The target, an ATP-binding cassette domain-containing protein: MSLAVNKGEVMFIIGTSGVGKSVTIKHLIGLLRIDGGEIWFDGQRVDTLPERKLAPLRKRIGMVFQSSTLFDSMTLAENVALPLRKHQKLSWSASLDEARKRLEQVYMGEYSERYPAELSDGMRKRAAIARTLALGPEVVLFDEPTTGLDPVSARRVDRLIRELAEKLGVTAIVVSHDPPSIFGVADRVAFLYKGVVHVVATPAELKASEDPVVQQFIGGKSSGPMETPGF

The starting design, an 83-residue minibinder: NSHGRKVVAVEVVEYNGQFVLLLVEYEDGKKAFYWGRMDPDVEEFLREMESADEEEAVRLFEEYEEDFFVELEGYYEAWQRRQ

Backbone model:
């Protein structure tokens, strides 16, 4: 599987719910080794590097998982302060101050001293995004960021992802099957089918596509070239 | 820690799909929290820690520390006061 994502781009990766979300996630985590092609990161060819030289590159990739990964034993500010590597020479107080600013960027500043268990799923998601951003990543991988959220919360997360790309220049890779997110947020979409990248297109190009596989997915049809595993 | 203090105990406090939190005790009795990002190497560390005795846990931590874990300087004391 070969995929190229432009700097500052929001790339959606889609497929049927039966296209093995865990397989897709594993490919994204191992983004540096897919198919027999070349993989380039920051102008460097990385598909031929030994595993231990890949570890520094993985530190430049942030992850936001479907479920919140906040430490329950810590407040939101403490959670966000943990990955502030460039601030580890600062006092703990200074690190918390920076964390509070990051929480304000995701509209969670007033909850900085709350614990994760006190908050909704959508609120925890935004705090987790702030923590991931505190790592200073060049690329952020979002794993089903709107799944399980009510529609209002989901659209707020969508706007936040768009803002990160537009205002901070973050490159975003989003694994999702949420049509409003796809057509509302994506710059381009990579459609996966039978374990390979079937097509990469803009949302408009996907809507206009005559490809039967693409049309079956967009139309929500259970029959056609693409098999849809039952429940 | 390799900064001139001998580590005598290491405990995995909490982890999730993205991060790991450790509590480390030094020979002088002082303690510090360490944290790291989850990745395949840290997953292996955690698997090995599940069956490790105290001495083995210290060796595992020392093997992984430089590349995977960072000390949260000052946090243990702040955490203690909150408890």
């Amino acid at each position: 599987m070969s995929l190229a994502v432009n700097k500052g781009e929001v790339m959606f990766i889609i497929g049927t719910s039966g296209v093995g979300k865990s397989v897709t996630i594993k490919h994204l985590i191992g983004l540096l080794r897919i198919d027999g092609g070349e993989i380039w990161f920051d102008g460097q060819r990385v598909d031929t590097l030994p595993e231990r030289k890949l570890a520094p590159l993985r530190k430049r990739i942030g992850m936001v998982f479907q479920s919140s990964t906040l430490f329950d034993s810590m407040t939101l500010a403490e959670n966000v302060a943990l990955p502030l590597r460039k601030h580890q020479k600062l006092s703990w107080s200074a690190s918390l101050d920076e964390a509070r600013k990051r929480l304000e960027q995701v509209y969670m500043g007033e909850y900085s001293e709350r614990y994760p268990a006190e908050l909704s799923d959508g609120m925890r998601k935004r705090a987790a995004i702030a923590r991931t951003l505190a790592l200073g990543p060049e690329v952020v991988l979002f794993d089903e960021p709107t799944t399980g959220l009510d529609p209002v919360s989901a659209r707020r997360v969508d706007r936040l992802i768009r803002e990160l790309a537009e205002k901070l220049g973050v490159t975003a890779i989003v694994v999702s099957h949420d049509p409003p997110s796809i057509f509302g947020v994506a710059d381009r979409v990579a459609f996966l089918y039978k374990g390979v990248v079937h097509v990469v297109a803009t949302p408009a190009e996907l809507k206009a596509s005559e490809d039967p596989v693409v049309q079956q997915f967009i139309g929500g049809k259970s029959s056609g070239p693409m098999e849809t595993p039952g429940f | 820690n390799s900064h001139g203090r001998k580590v005598v105990a290491v405990e995995v406090v909490e982890y999730n799909g993205q991060f790991v939190l450790l509590l480390v005790e030094y020979e002088d009795g002082k303690k510090a929290f360490y944290w790291g990002r989850m990745d395949p190497d840290v997953e292996e560390f955690l698997r090995e820690m599940e069956s490790a005795d105290e001495e083995e846990a210290v060796r595992l931590f020392e093997e992984y520390e430089e590349d995977f874990f960072v000390e949260l300087e000052g946090y243990y004391e702040a955490w203690q006061r909150r408890q």

The site spans loops and helices of the target. The loops contribute F65, the stretch from T69 to T75, and Y115, while the helices supply E78, L82, R85, K86, H87, W92 and R131. All structures and binding changes here are computed, not measured. Each mutant is made from the best design so far, called the template, and compared with it.

## R37D

Does the R37D mutant retain less affinity for the target than the starting design? No, it is predicted to hold more. On the binder's third strand, R37 rests against target L135. The aspartate instead forms a salt bridge with target K86 and a hydrogen bond with H87. Binder W35, F68 and V70 also gain contacts, while binder Q18 loses a hydrogen bond. An acid probably suits this basic patch better than another positive charge does. R37D joins the template.

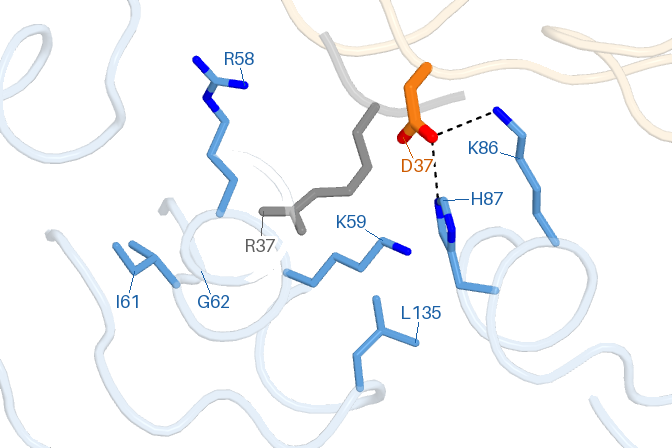
R37D, with the old side chain in gray, the new one in orange, and target residues including K86, H87 and L135 in blue. In every panel, a dashed line is a polar contact in that particular model; the discussion ignores those that don't recur across predictions.

## R82M

Does R82M damage the interface? Yes, predicted binding suffers. R82, on the binder's third helix, makes a salt bridge with target E78 and a hydrogen bond with target Y115. Methionine, long but uncharged, only grazes Y115. Binder Y75 picks up a hydrogen bond to E78, apparently too little to make up the loss. The template keeps R82.

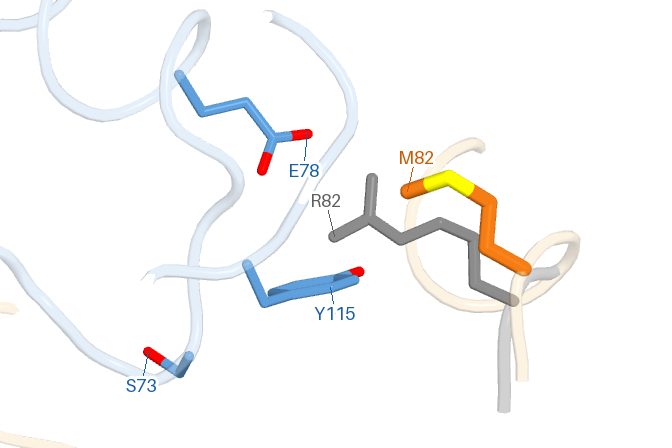
R82M beside target S73, E78 and Y115.

## F68R

Up, down or flat: how does F68R affect predicted binding? Roughly flat. F68, on the binder's second helix, hydrogen-bonds to target K86 through its backbone, and arginine does the same. A main-chain contact can survive a very different side chain, which may explain the tolerance. The substitution is not carried forward.

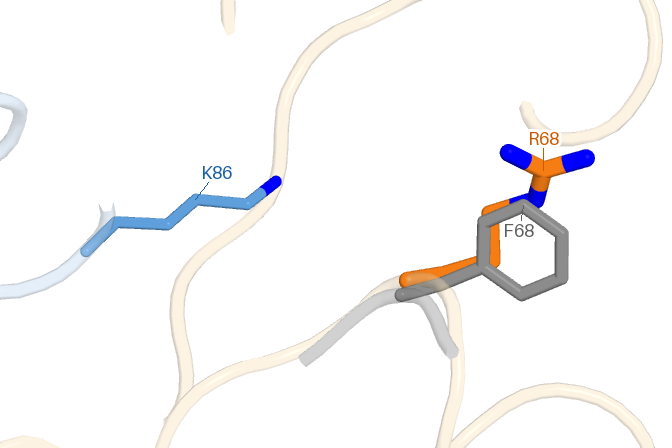
F68R with target K86.

## D37T

Does the D37T mutant have less affinity than the template? Yes, it is expected to have less. Threonine makes no lasting contact with the target, so the aspartate's links to target K86 and H87 disappear. So do the contacts that binder W35, F68 and V70 gained with R37D. A neutral hydroxyl seems a poor stand-in for a carboxylate here, and D37 stays.

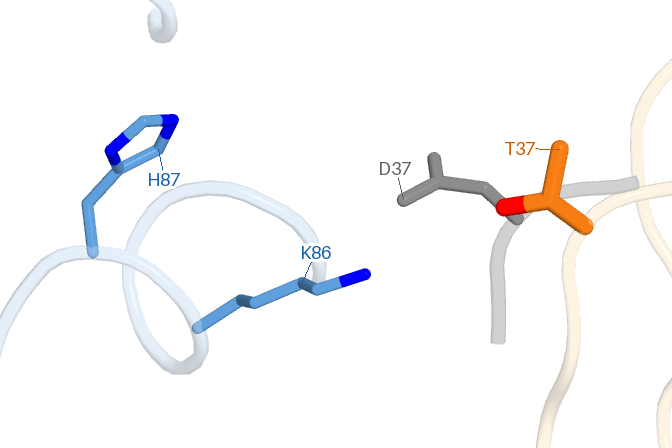
D37T with target K86 and H87.

## W35R

Is W35R harmful to the interface? Yes, modelled binding suffers greatly. W35, on the binder's third strand, lies against target F71, L82, P83 and K86. The arginine mutant cannot be placed reliably on the target, so there are no new contacts to compare. A plausible cause is the cost of putting a positive charge on a largely nonpolar surface next to a lysine. The template is unchanged.

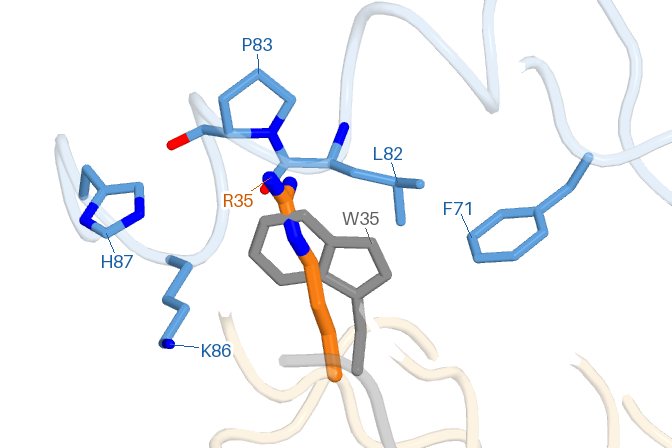
W35R laid onto the template's pose, with target F71, L82, P83, K86 and H87.

## E14R

Does E14R send predicted binding up, send it down or leave it flat? It sends it down. E14, on the binder's first strand, touches target F71 and hydrogen-bonds to target S73 and the backbone of D72. Arginine keeps only the F71 contact, and binder L21 comes away from target F71 and M74. These losses appear to outweigh any relief from removing a negative charge near D72. The template retains E14.

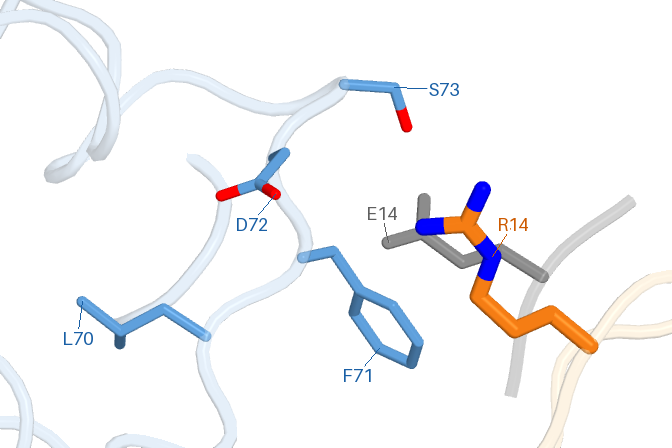
E14R near target L70, F71, D72 and S73.

## L72T

Does the L72T mutant hold the target less tightly than the template? Yes, its computed affinity is lower. From a binder loop, L72 nestles against target L82, R85 and W92. The smaller, more polar threonine only brushes L82 and R85. Binder D37 and F68 also lose hydrogen bonds, and binder V70 leaves target R85. Leucine's nonpolar bulk probably helps seat this whole region, and it stays in the template.

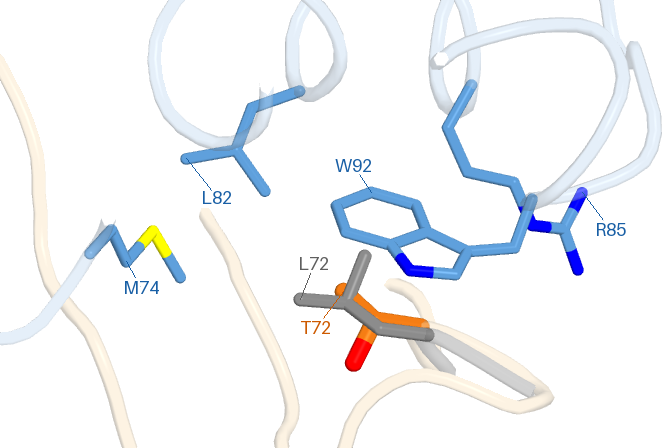
L72T among target M74, L82, R85 and W92.

## F19D

Does F19D weaken the interface? No, it is predicted to benefit binding greatly. F19, on the binder's second strand, sits against target F71 and R131. Aspartate still touches F71 and turns the R131 contact into a salt bridge. Binder N16 also reaches F71, although binder L21 loses touch with target M74. The likely lesson is that this arginine is better met by an opposite charge than by an aromatic ring. F19D enters the template alongside R37D.

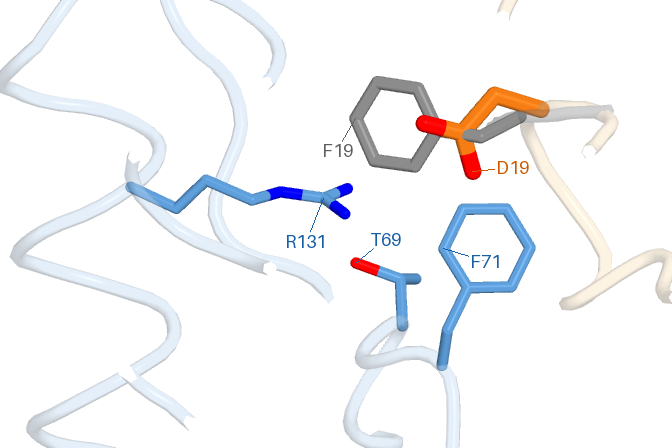
F19D with target T69, F71 and R131.

## W35V

Up, down or flat: where does W35V take modelled binding? Up. Valine keeps the tryptophan's contacts with target L82 and K86 but gives up F71 and P83. Among the changes elsewhere, binder L21 regains target M74 and binder Q18 meets target R131. Binder E14 loses both its hydrogen bond to target D72 and its closeness to that like charge.

Valine is well suited to strands, and a compact nonpolar side chain may let the neighbours settle without introducing a charge as W35R does. W35V is carried forward.

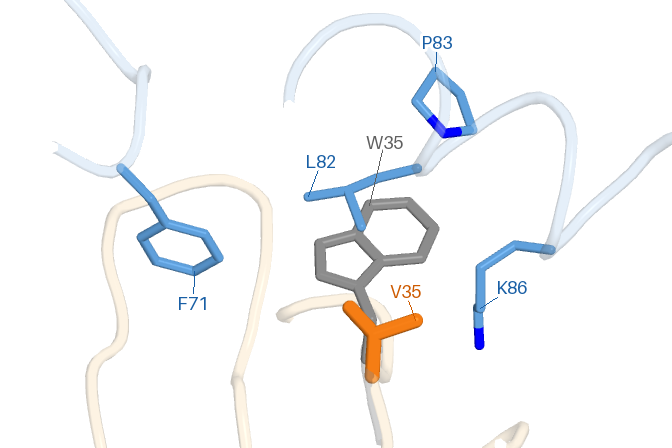
W35V with target F71, L82, P83 and K86.

## D37R

Does D37R, which restores the starting residue, leave less affinity than the template has? Yes, far less is predicted. D37 now lies against target K86 and hydrogen-bonds to H87, whereas arginine hardly reaches either. The salt bridge from binder D19 to target R131 is also lost, and binder E14 is again close to target D72. Repulsion from K86 may be disturbing the fit well beyond this one position. The template keeps D37.

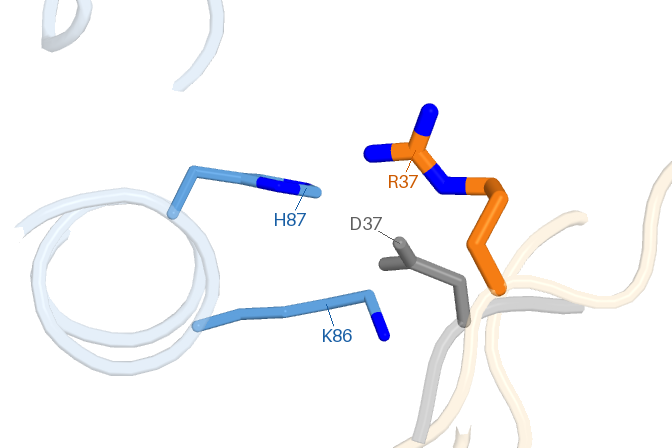
D37R beside target K86 and H87.

## Y75W

Does Y75W hurt the interface? Yes, binding is expected to suffer. Y75, on the binder's third helix, contacts target M74, E78 and W92. Tryptophan keeps all of these and adds a hydrogen bond to E78, so the contacts do not explain the decline. Y75 remains.

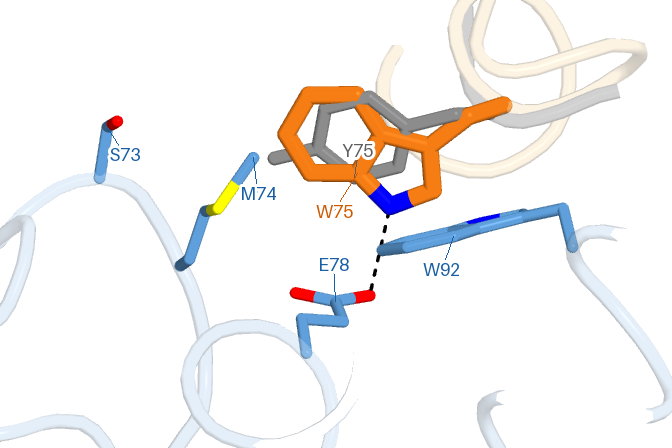
Y75W among target S73, M74, E78 and W92.

## D37E

Is computed binding up, down or flat with D37E? About flat. Glutamate preserves the hydrogen bond to target H87, though it no longer presses against K86. Taken with the threonine and arginine results, this suggests that negative charge matters more than exact length at binder position 37. The template stays as it is.

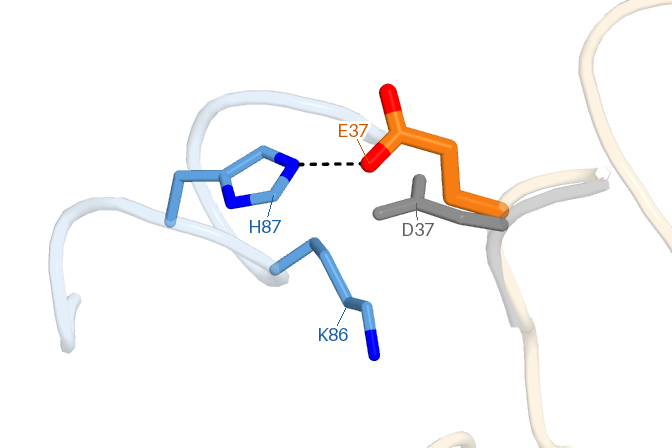
D37E near target K86 and H87.

## Y15R

Does the Y15R mutant lose affinity relative to the template? No, it is predicted to retain about the same. At this position on the binder's first strand, tyrosine and arginine alike only skim target F71, so probably neither contributes much. The substitution is not adopted.

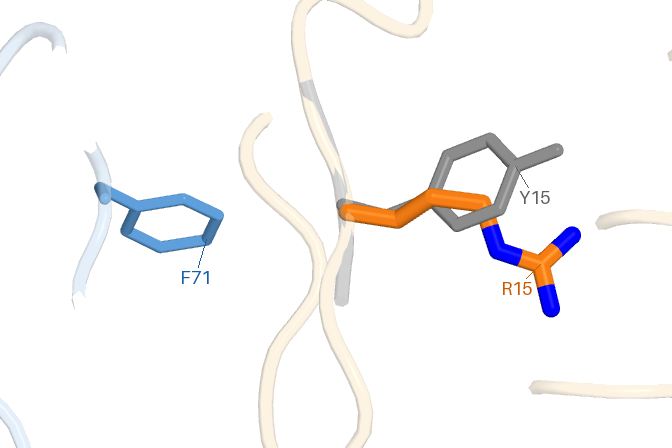
Y15R with target F71.

## Q18E

Does Q18E impair the interface? No, modelled binding holds about steady. Q18, in a binder loop, touches target F65 and R131 and hydrogen-bonds to T69. Glutamate keeps the F65 contact and the hydrogen bond, and forms a salt bridge with R131. Binder D19 already pairs with that arginine, which may be why another acid adds little. The template keeps Q18.

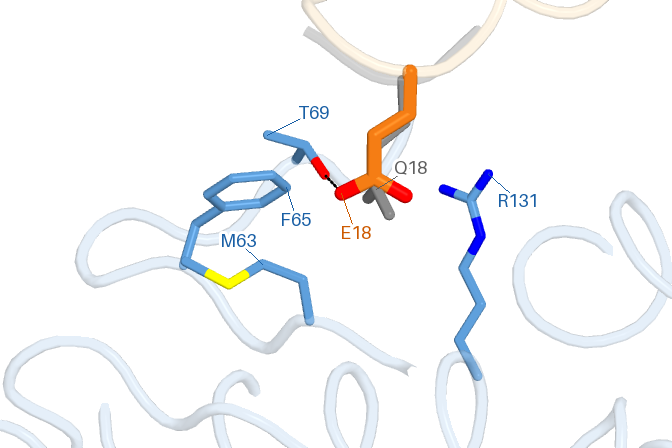
Q18E with target M63, F65, T69 and R131.

## E14D

Up, down or flat: what does E14D do to predicted binding? It leaves it essentially flat. The shorter acid still touches target F71 but loses the hydrogen bond to S73, and binder L21 slips off target M74. E14R shares those losses and fares worse, so its decline may owe more to arginine's charge or bulk, although the two mutants come from different templates. E14 stays.

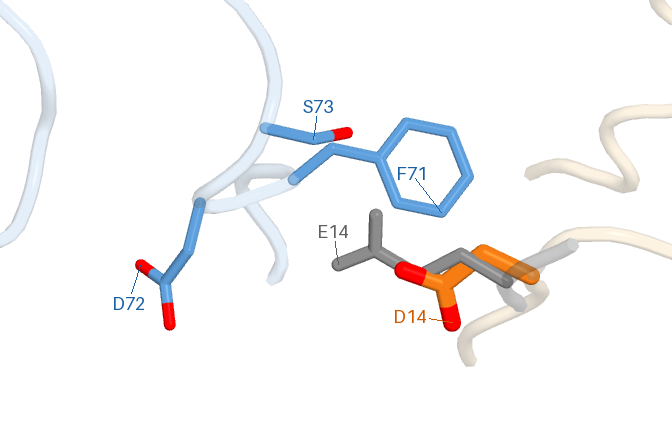
E14D beside target F71, D72 and S73.

## The resulting design

The best design carries F19D, W35V and R37D. It has a confidently modelled interface and is predicted to bind far better than the start.

Its sequence: NSHGRKVVAVEVVEYNGQDVLLLVEYEDGKKAFYVGDMDPDVEEFLREMESADEEEAVRLFEEYEEDFFVELEGYYEAWQRRQ

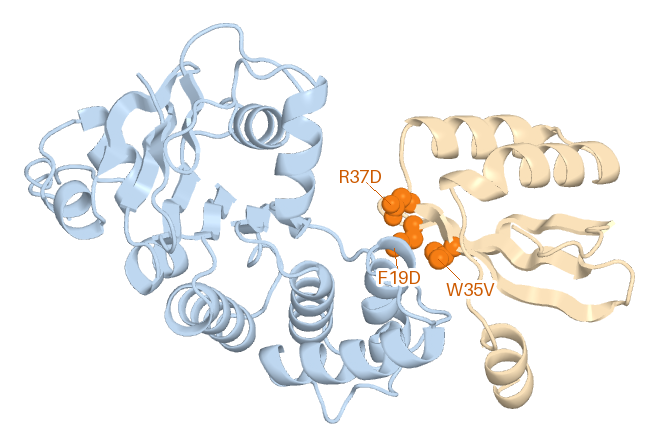
The whole final complex, with the target in pale blue, the binder in pale orange and the side chains that differ from the start as orange spheres.

## What this target wants

The predictions favor acidic side chains facing the target's basic residues. That means aspartate at binder position 19 for target R131, and aspartate or glutamate at position 37 for target K86 and H87. Opposite target E78 and Y115 the preference reverses, and binder R82 is favored over neutral methionine.

Around target M74, L82 and W92, they favor nonpolar or aromatic side chains of suitable size: on the binder, valine over tryptophan at 35, leucine over threonine at 72, and tyrosine over tryptophan at 75. Either acid serves at binder position 14, beside target F71, while positions 15, 18 and 68 tolerate the substitutions tried.

For predicted binding, the main thing to avoid is arginine at binder positions 35 and 37. Arginine at 14 and the loss of charge at 37 or 82 are also disfavored.